# Minibinder variants against adenylate cyclase type 10

Target, adenylate cyclase type 10 from Desmophyllum pertusum (possibly a single domain): MSVHGFVKIVEFWLLKLHDDGKNKQNEHEVHKALKRLKDALHHHPLFDARRLHLLAYHNLLRGKKDKCKAKLRKCCSRSKRMGLWLEVEWANKNMKEWFNDEKESEESEKGYQGTSMFTLPKPTRD

Starting minibinder, 82 residues: DFYDFFDDASDESLAFADQSLVDFFDLIRSSGVSLSKPSFKEIDEFFSLFRKAFKKFSKGDKEEEAKKLKKAYKAFVKKFKQ

Co-folded model of the target and the binder:
């Protein structure tokens, strides 16, 4: 089963939702893409951390800040358990940038050098 | 449904489809495309081109259809670039 393409489709609809957030069909397409990603991942636990990260961003775009933080923490925990250290770093960076949250570990202060391969834009206030 | 292809296709055809999706969406991210511009109808019509190409991957025309699809997604990116 190919999952990289499904991850990209979810990212596409999330960016569409970010850029054009007033249309209810954007939410429908995001939900449908996330469901297909989850179905494709049922035996691929390495990509489940990224799905949690994308779920966190979706909740952020919906203004559900507490749920976003919970999903980011779960993404971080899952990624550490699996040795996905870039995902940990990206989740920590997103937590900091999205919330200006001063509660982070020493590891988030150090960060990985020189890469921002996975960042998603903060929602506009409009 | 666009997603139905992924339920029944061979592993080889899925690899071409997956790479084509990755290439397209990476180009969108790197090219500064404004996703507020395309309508849902324009996006749906474009995804139908992917579905049509993916069916032809199953019939063994992978390189030719991937090349044709690449031209289509470059045109999409050009049309909606900021």
């Amino acid at each position: 089963m190919s999952v990289h393409g499904f991850v990209k489709i979810v990212e596409f609809w999330l960016l569409k939702l970010h850029d054009d957030g007033k249309n209810k069909q954007n939410e429908h397409e995001v939900h449908k893409a996330l469901k297909r990603l989850k179905d494709a991942l049922h035996h691929h636990p390495l990509f489940d951390a990224r799905r949690l990260h994308l779920l966190a961003y979706h909740n952020l775009l919906r203004g559900k800040k507490d749920k976003c933080k919970a999903k980011l923490r779960k993404c971080c925990s899952r990624s550490k358990r699996m040795g996905l250290w870039l995902e940990v770093e990206w989740a920590n960076k997103n937590m900091k940038e999205w919330f200006n949250d001063e509660k982070e570990s020493e590891e988030s202060e150090k960060g990985y050098q020189g890469t921002s391969m996975f960042t998603l834009p903060k929602p506009t206030r409009d | 449904d666009f997603y139905d292809f992924f339920d029944d296709a061979s592993d080889e055809s899925l690899a071409f489809a997956d790479q084509s999706l990755v290439d397209f969406f990476d180009l969108i991210r790197s090219s500064g495309v404004s996703l507020s511009k395309p309508s849902f109808k324009e996006i749906d019509e474009f995804f139908s081109l992917f579905r049509k190409a993916f069916k032809k991957f199953s019939k063994g025309d992978k390189e030719e259809e991937a090349k044709k699809l690449k031209k289509a997604y470059k045109a999409f990116v050009k049309k909606f670039k900021q």

The site was a mostly helical surface where the target's hydrophobic Phe6, Ile9, Phe12 and Trp13 lay among its charged Lys8, Lys16, Asp19 and Arg36. The binder met it with three helices and a loop. All structures and binding effects here were predicted by computation, not measured in experiments. Each variant was made from and compared with the running best, initially the starting design.

## 1. Asp18 to Tyr and Asp26 to Trp

Within the binder, changing Asp18 to Tyr and Asp26 to Trp greatly decreased predicted affinity. In helix 2, Asp18 had hydrogen-bonded to the target's Ser2 and the backbone of His4 and Gly5, while Asp26 had formed a salt bridge with target Lys8. The variant could not be placed reliably, perhaps because bulky aromatics suited these polar contacts poorly.

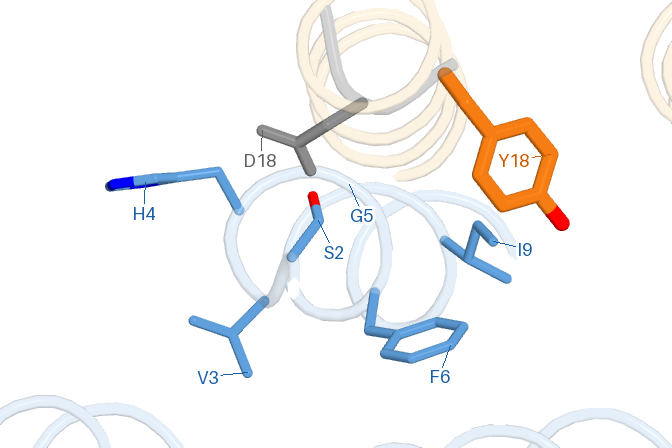
Asp18 to Tyr overlaid on the earlier pose near target Ser2, His4 and Gly5, with the old side chain gray, the new one orange and target residues blue. Here and below, any dashes link polar atoms that lie close in one sampled model; the description keeps to bonds found in a majority of the models.

## 2. Phe2 to Ser

Phe2 to Ser, in the binder's first helix, disfavored predicted binding. The ring had rested against target Ile9, whereas serine only grazed target Glu29. Binder Asp7 also lost its salt bridge to target Arg36, suggesting that the hydrophobic contact had helped seat the helix.

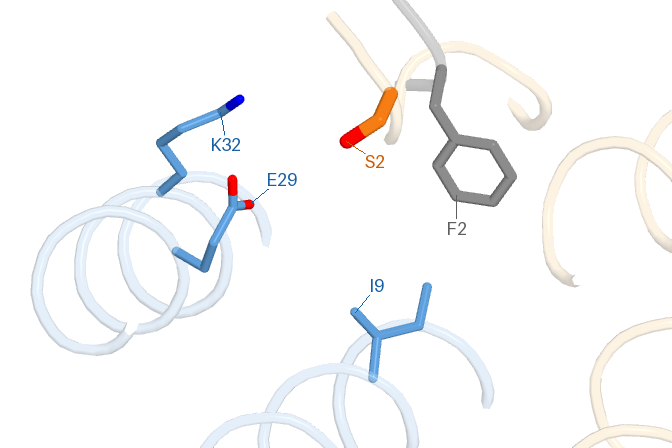
Phe2 to Ser, with target Ile9, Glu29 and Lys32.

## 3. Tyr3 to Phe and Leu35 to Glu

Put simply, Tyr3 to Phe with Leu35 to Glu was predicted to make the binder stick far less tightly. Tyr3 had contacted target Phe6, Ile9, Lys32 and Arg36, and the loop's Leu35 had lain against target Phe12, Leu15, Lys16 and Asp19. No dependable complex emerged. A carboxylate beside hydrophobic residues and an aspartate was a plausible cause, though the missing tyrosine hydroxyl may have contributed.

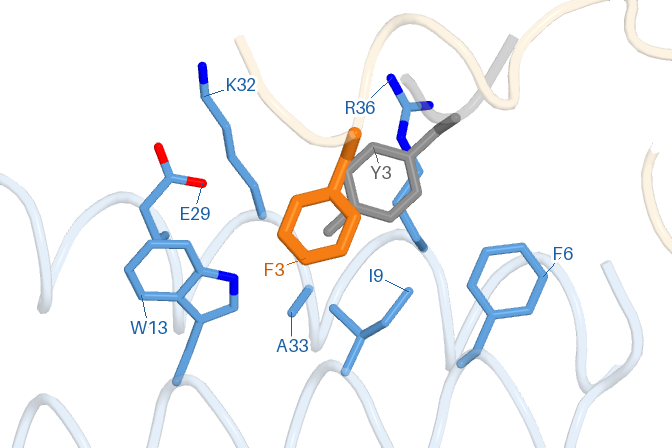
Tyr3 to Phe, with target Phe6, Ile9, Lys32 and Arg36.

## 4. Asp18 to Tyr and Pro38 to Asp

Changing the binder's Asp18 to Tyr and Pro38 to Asp sharply lowered computed affinity. Asp18 had hydrogen-bonded near the start of the target chain, and the backbone of Pro38 to target Lys16. The new arrangement was uncertain, so crowding by tyrosine could not be distinguished from a disturbed loop.

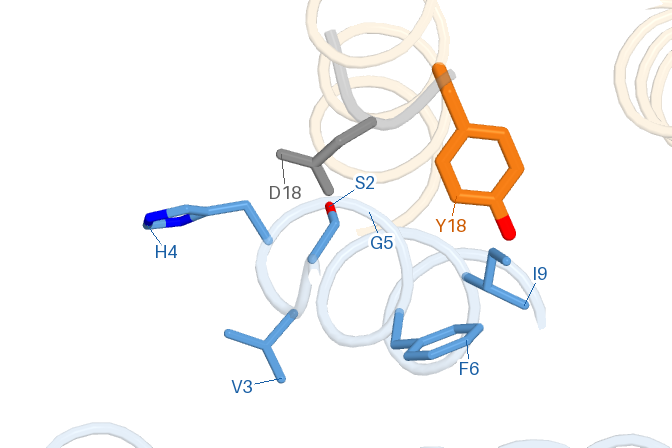
Asp18 to Tyr overlaid on the earlier pose, beside target Ser2, His4 and Gly5.

## 5. Tyr3 to Val

Tyr3 to Val within the binding region worked against modelled binding. Valine still touched target Phe6 and Arg36, but lost Ile9, Lys32 and the backbone hydrogen bond to Arg36. The salt bridge from binder Asp7 also disappeared. The short side chain apparently could not span this patch.

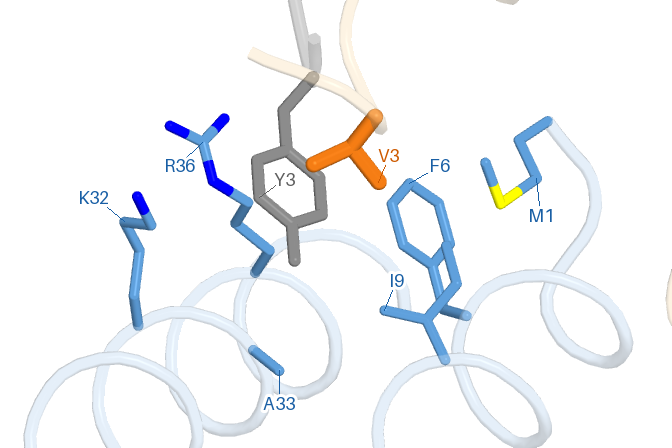
Tyr3 to Val, with target Phe6, Ile9 and Arg36.

## 6. Phe2 to Gln and Ile43 to His

With Phe2 to Gln and Ile43 to His, the binder was expected to hold much less tightly. Phe2 had covered target Ile9, and Ile43 in helix 3 had nestled against target Phe12, Trp13 and Lys16. Both mutations made hydrophobic contact residues more polar, which may explain why no convincing binding geometry was found.

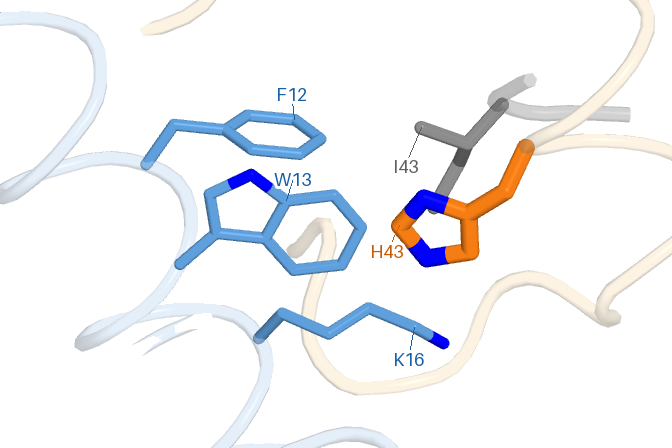
Ile43 to His overlaid on the earlier pose, with target Phe12, Trp13 and Lys16.

## 7. Tyr3 to Phe and Phe25 to Val

Within the binder, Tyr3 to Phe plus Phe25 to Val greatly reduced predicted affinity. Tyr3 had lain by target Phe6 and Arg36, and Phe25 in helix 2 against target Lys8 and Phe12. Valine may have been too small, but the variant's placement was unreliable and neither mutation could be singled out.

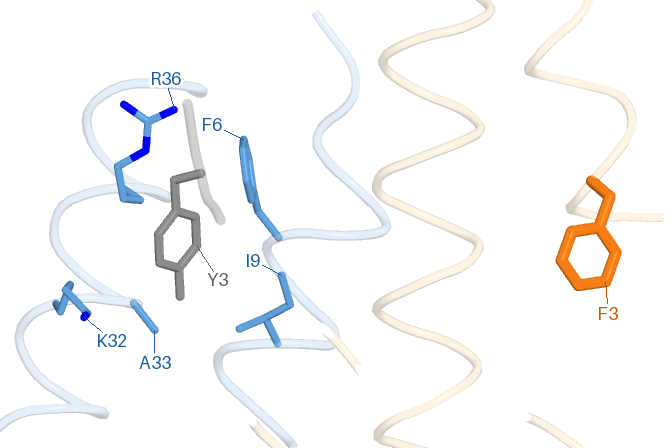
Tyr3 to Phe overlaid on the earlier pose, with target Phe6, Ile9 and Arg36.

## 8. Tyr3 to Ile and Asp26 to Glu

Tyr3 to Ile and Asp26 to Glu strongly disfavored computed binding. Isoleucine removed the ring that had reached target Ile9 and Lys32, while glutamate lengthened the acid paired with target Lys8. The new contacts were unresolved, though the result was consistent with binder position 3 preferring an aromatic.

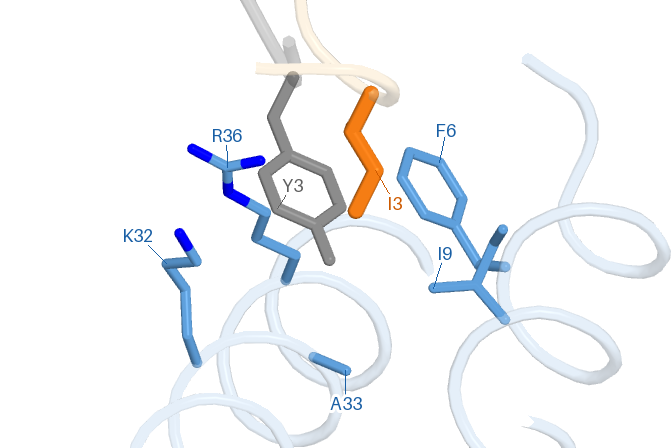
Tyr3 to Ile, with target Phe6, Ile9, Lys32 and Arg36.

## 9. Leu21 to Tyr

Leu21 to Tyr alone made the modelled binder stick far less tightly. From helix 2, leucine had fitted against target Gly5 and Ile9. A glycine lets a neighboring helix approach closely, so the larger tyrosine probably lacked room, although there was no trustworthy complex to confirm this.

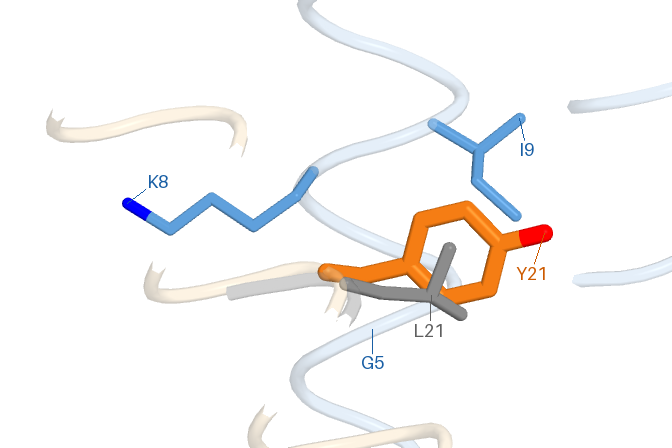
Leu21 to Tyr overlaid on the earlier pose, with target Gly5, Lys8 and Ile9.

## 10. Phe25 to Ile and Pro38 to Ala

Changing the binder's Phe25 to Ile and Pro38 to Ala increased predicted affinity. Isoleucine kept the packing against target Lys8 and Phe12, and alanine kept the backbone hydrogen bond to target Lys16. The contacts did not explain the gain, which came despite losses including binder Asp26's salt bridge. Both mutations were carried forward.

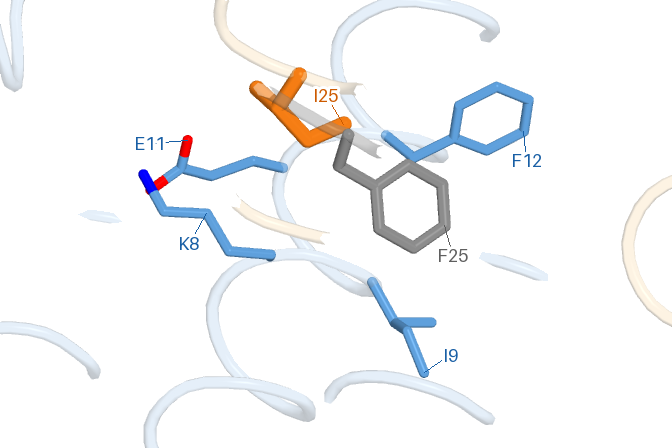
Phe25 to Ile, with target Lys8 and Phe12.

## 11. Asp18 to Asn and Val22 to Thr

Asp18 to Asn and Val22 to Thr, both in helix 2, favored modelled binding. Asparagine traded a hydrogen bond with target Ser2 for one with the backbone of Met1, keeping that to Gly5. Threonine touched target Lys8 as valine had, and binder Leu14 gained contact with target Ser2. Small, neutral polar groups may have suited this edge of the site. Both joined the running best.

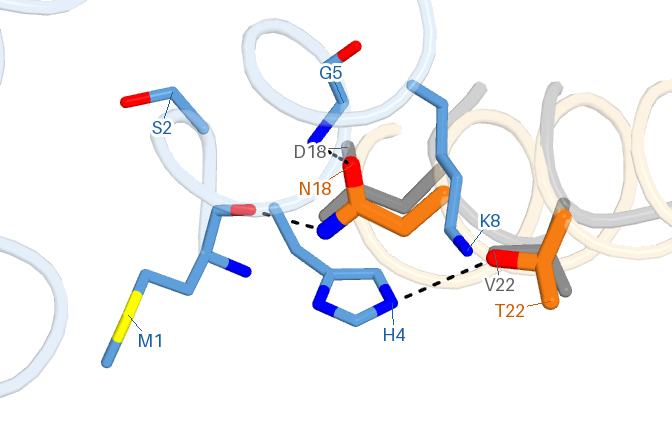
Asp18 to Asn and Val22 to Thr, with target Met1, Gly5 and Lys8.

## 12. Ile28 to Trp and Phe40 to Ile

In short, Ile28 to Trp with Phe40 to Ile greatly loosened the predicted hold. Ile28 had touched target Phe12, while Phe40 in helix 3 had spanned target Trp13, Asn23, Gln25 and Asn26. The variant found no well-defined position, possibly through crowding at the first patch or lost aromatic packing at the second.

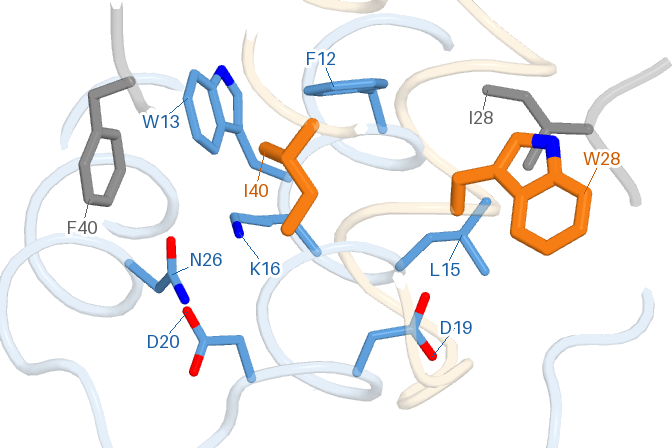
Ile28 to Trp and Phe40 to Ile overlaid on the earlier pose, with target Phe12, Trp13 and Asn26.

## 13. Arg29 to Glu and Phe40 to Tyr

Within the binder, Arg29 to Glu and Phe40 to Tyr steeply decreased computed affinity. Arg29 in helix 2 had contacted target Leu15 and Leu120 and hydrogen-bonded to the backbone of Thr119. Glutamate could not donate that bond, and tyrosine added a hydroxyl to the ring beside target Trp13. Without a reliable structure, either remained a possible cause.

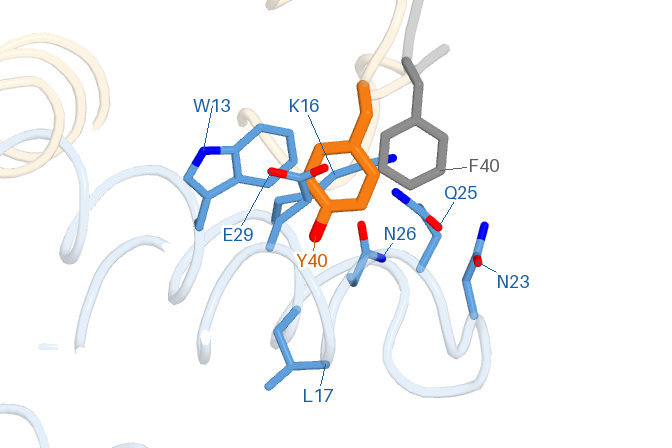
Phe40 to Tyr overlaid on the earlier pose, with target Trp13, Gln25 and Asn26.

## 14. Ser36 to Lys

Ser36 to Lys in the binder's loop favored predicted binding. Lysine kept the contact with target Asp19 and added a backbone hydrogen bond to target Lys16. Its positive charge probably complemented target Asp19 and Asp20, although no salt bridge appeared. The mutation was carried forward.

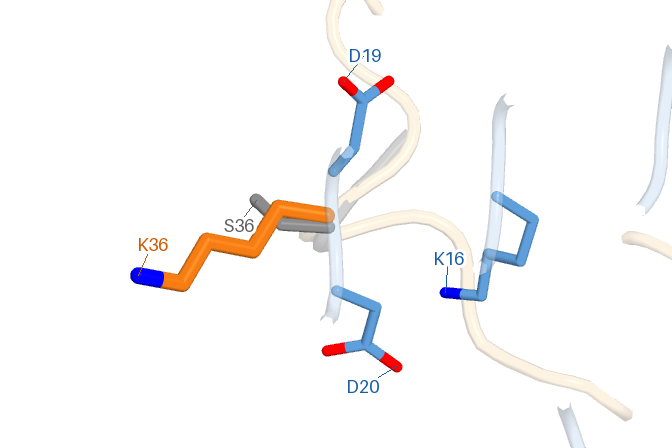
Ser36 to Lys, with target Lys16, Asp19 and Asp20.

## 15. Phe2 to Ser and Tyr3 to Phe

Put simply, Phe2 to Ser with Tyr3 to Phe was expected to make the binder stick less tightly. Serine lost target Ile9 and found no stable partner. Phe3 retained only target Ile9, giving up Phe6, Lys32, Ala33 and Arg36. As in variant 2, helix 1 seemed less well seated.

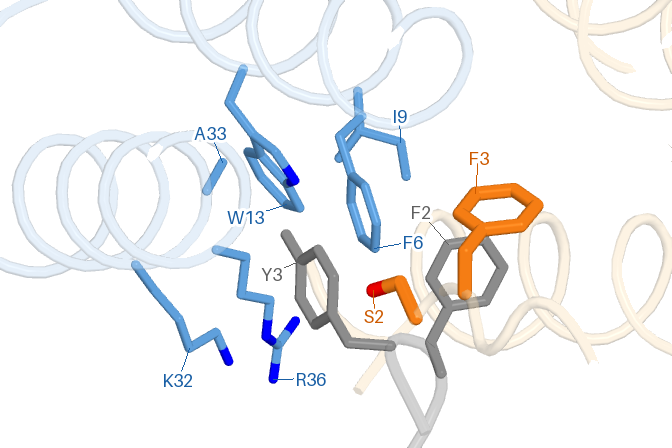
Tyr3 to Phe and Phe2 to Ser, with target Phe6, Ile9 and Arg36.

## 16. Asp7 to Pro and Arg29 to Trp

Changing the binder's Asp7 to Pro and Arg29 to Trp greatly lowered modelled affinity. In the running best, these residues had formed salt bridges with target Arg36 and Glu11, respectively, and both were lost. Tryptophan lay against target Leu15, Thr119, Leu120 and Pro121 without arginine's hydrogen bond. Proline made no lasting contact and may have distorted helix 1, where binder Phe6 also lost packing.

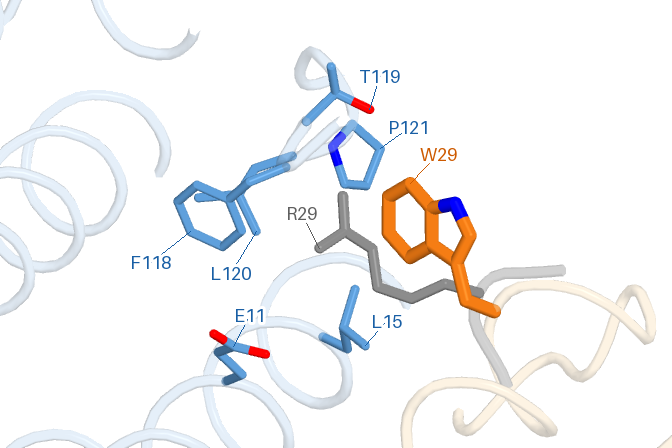
Arg29 to Trp, with target Glu11, Leu15, Thr119 and Leu120.

## 17. Tyr3 to Phe and Lys36 to Tyr

Tyr3 to Phe and Lys36 to Tyr within the binding region disfavored computed binding. Phe3 kept most of the packing but lost target Lys32 and the backbone hydrogen bond to target Arg36. Tyr36 preserved lysine's contacts and also reached target Asp20, but without a positive charge. Either loss could have mattered.

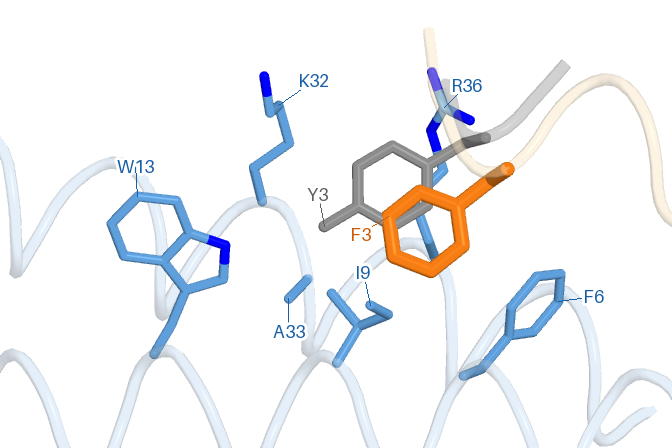
Tyr3 to Phe, with target Phe6, Lys32, Ala33 and Arg36.

## 18. Leu14 to Phe and Phe40 to His

With Leu14 to Phe and Phe40 to His, the binder was predicted to hold less tightly. Phe14 touched target Ser2 as well as Met1. His40 added hydrogen bonds to target Gln25 and Asn26 but lost Lys16. Binder Phe47 also lost target Trp13, and binder Asn18 its bond to target Met1. The new contacts apparently did not repay these losses.

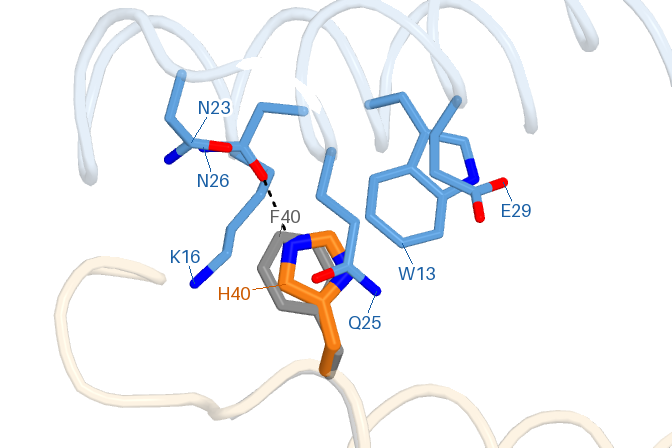
Phe40 to His, with target Trp13, Gln25 and Asn26.

## 19. Arg29 to Met and Lys36 to Arg

Within the binder, Arg29 to Met and Lys36 to Arg left predicted affinity about the same. Methionine kept only target Leu15, losing Glu11, Thr119 and Leu120. The new arginine touched target Asp19 and Asp20 but lacked the backbone bond to Lys16. Either the lost contacts mattered little or the mutations offset each other. Neither was kept.

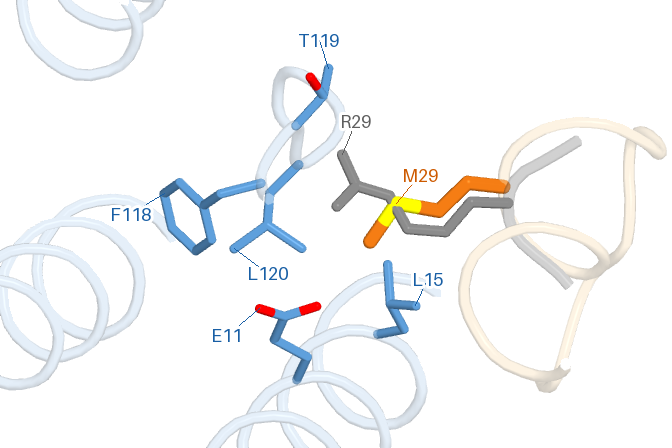
Arg29 to Met, with target Glu11, Leu15 and Thr119.

## The final design and what the target favored

The overall best was variant 14, which combined Asp18 to Asn, Val22 to Thr, Phe25 to Ile, Ser36 to Lys and Pro38 to Ala. It was predicted to bind far better than the starting design, with a confidently modelled interface.

Final sequence: DFYDFFDDASDESLAFANQSLTDFIDLIRSSGVSLKKASFKEIDEFFSLFRKAFKKFSKGDKEEEAKKLKKAYKAFVKKFKQ

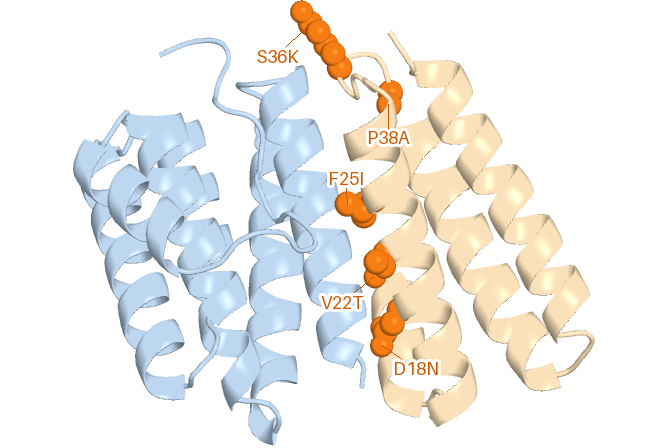
The whole final complex, with the target pale blue, the binder pale orange and side chains differing from the start as orange spheres.

The predictions favored closely fitted hydrophobic cover over target Phe6, Ile9, Phe12 and Trp13. Single mutations supported aromatics at binder positions 2 and 3, and leucine rather than tyrosine at 21. Paired mutations suggested, less directly, keeping the binder's aliphatic Ile25, Ile28, Leu35 and Ile43 and its aromatic Phe40.

Around that core, the predictions favored a binder with neutral polar Asn18 and Thr22, an acid at 7 facing target Arg36, and a positive residue at 36 beside target Asp19. Binder Arg29 appeared replaceable by methionine, at least alongside arginine at 36. Variants fared worse when they shrank the helix 1 aromatics, put proline in that helix, added bulky rings to helix 2, or made the hydrophobic core polar.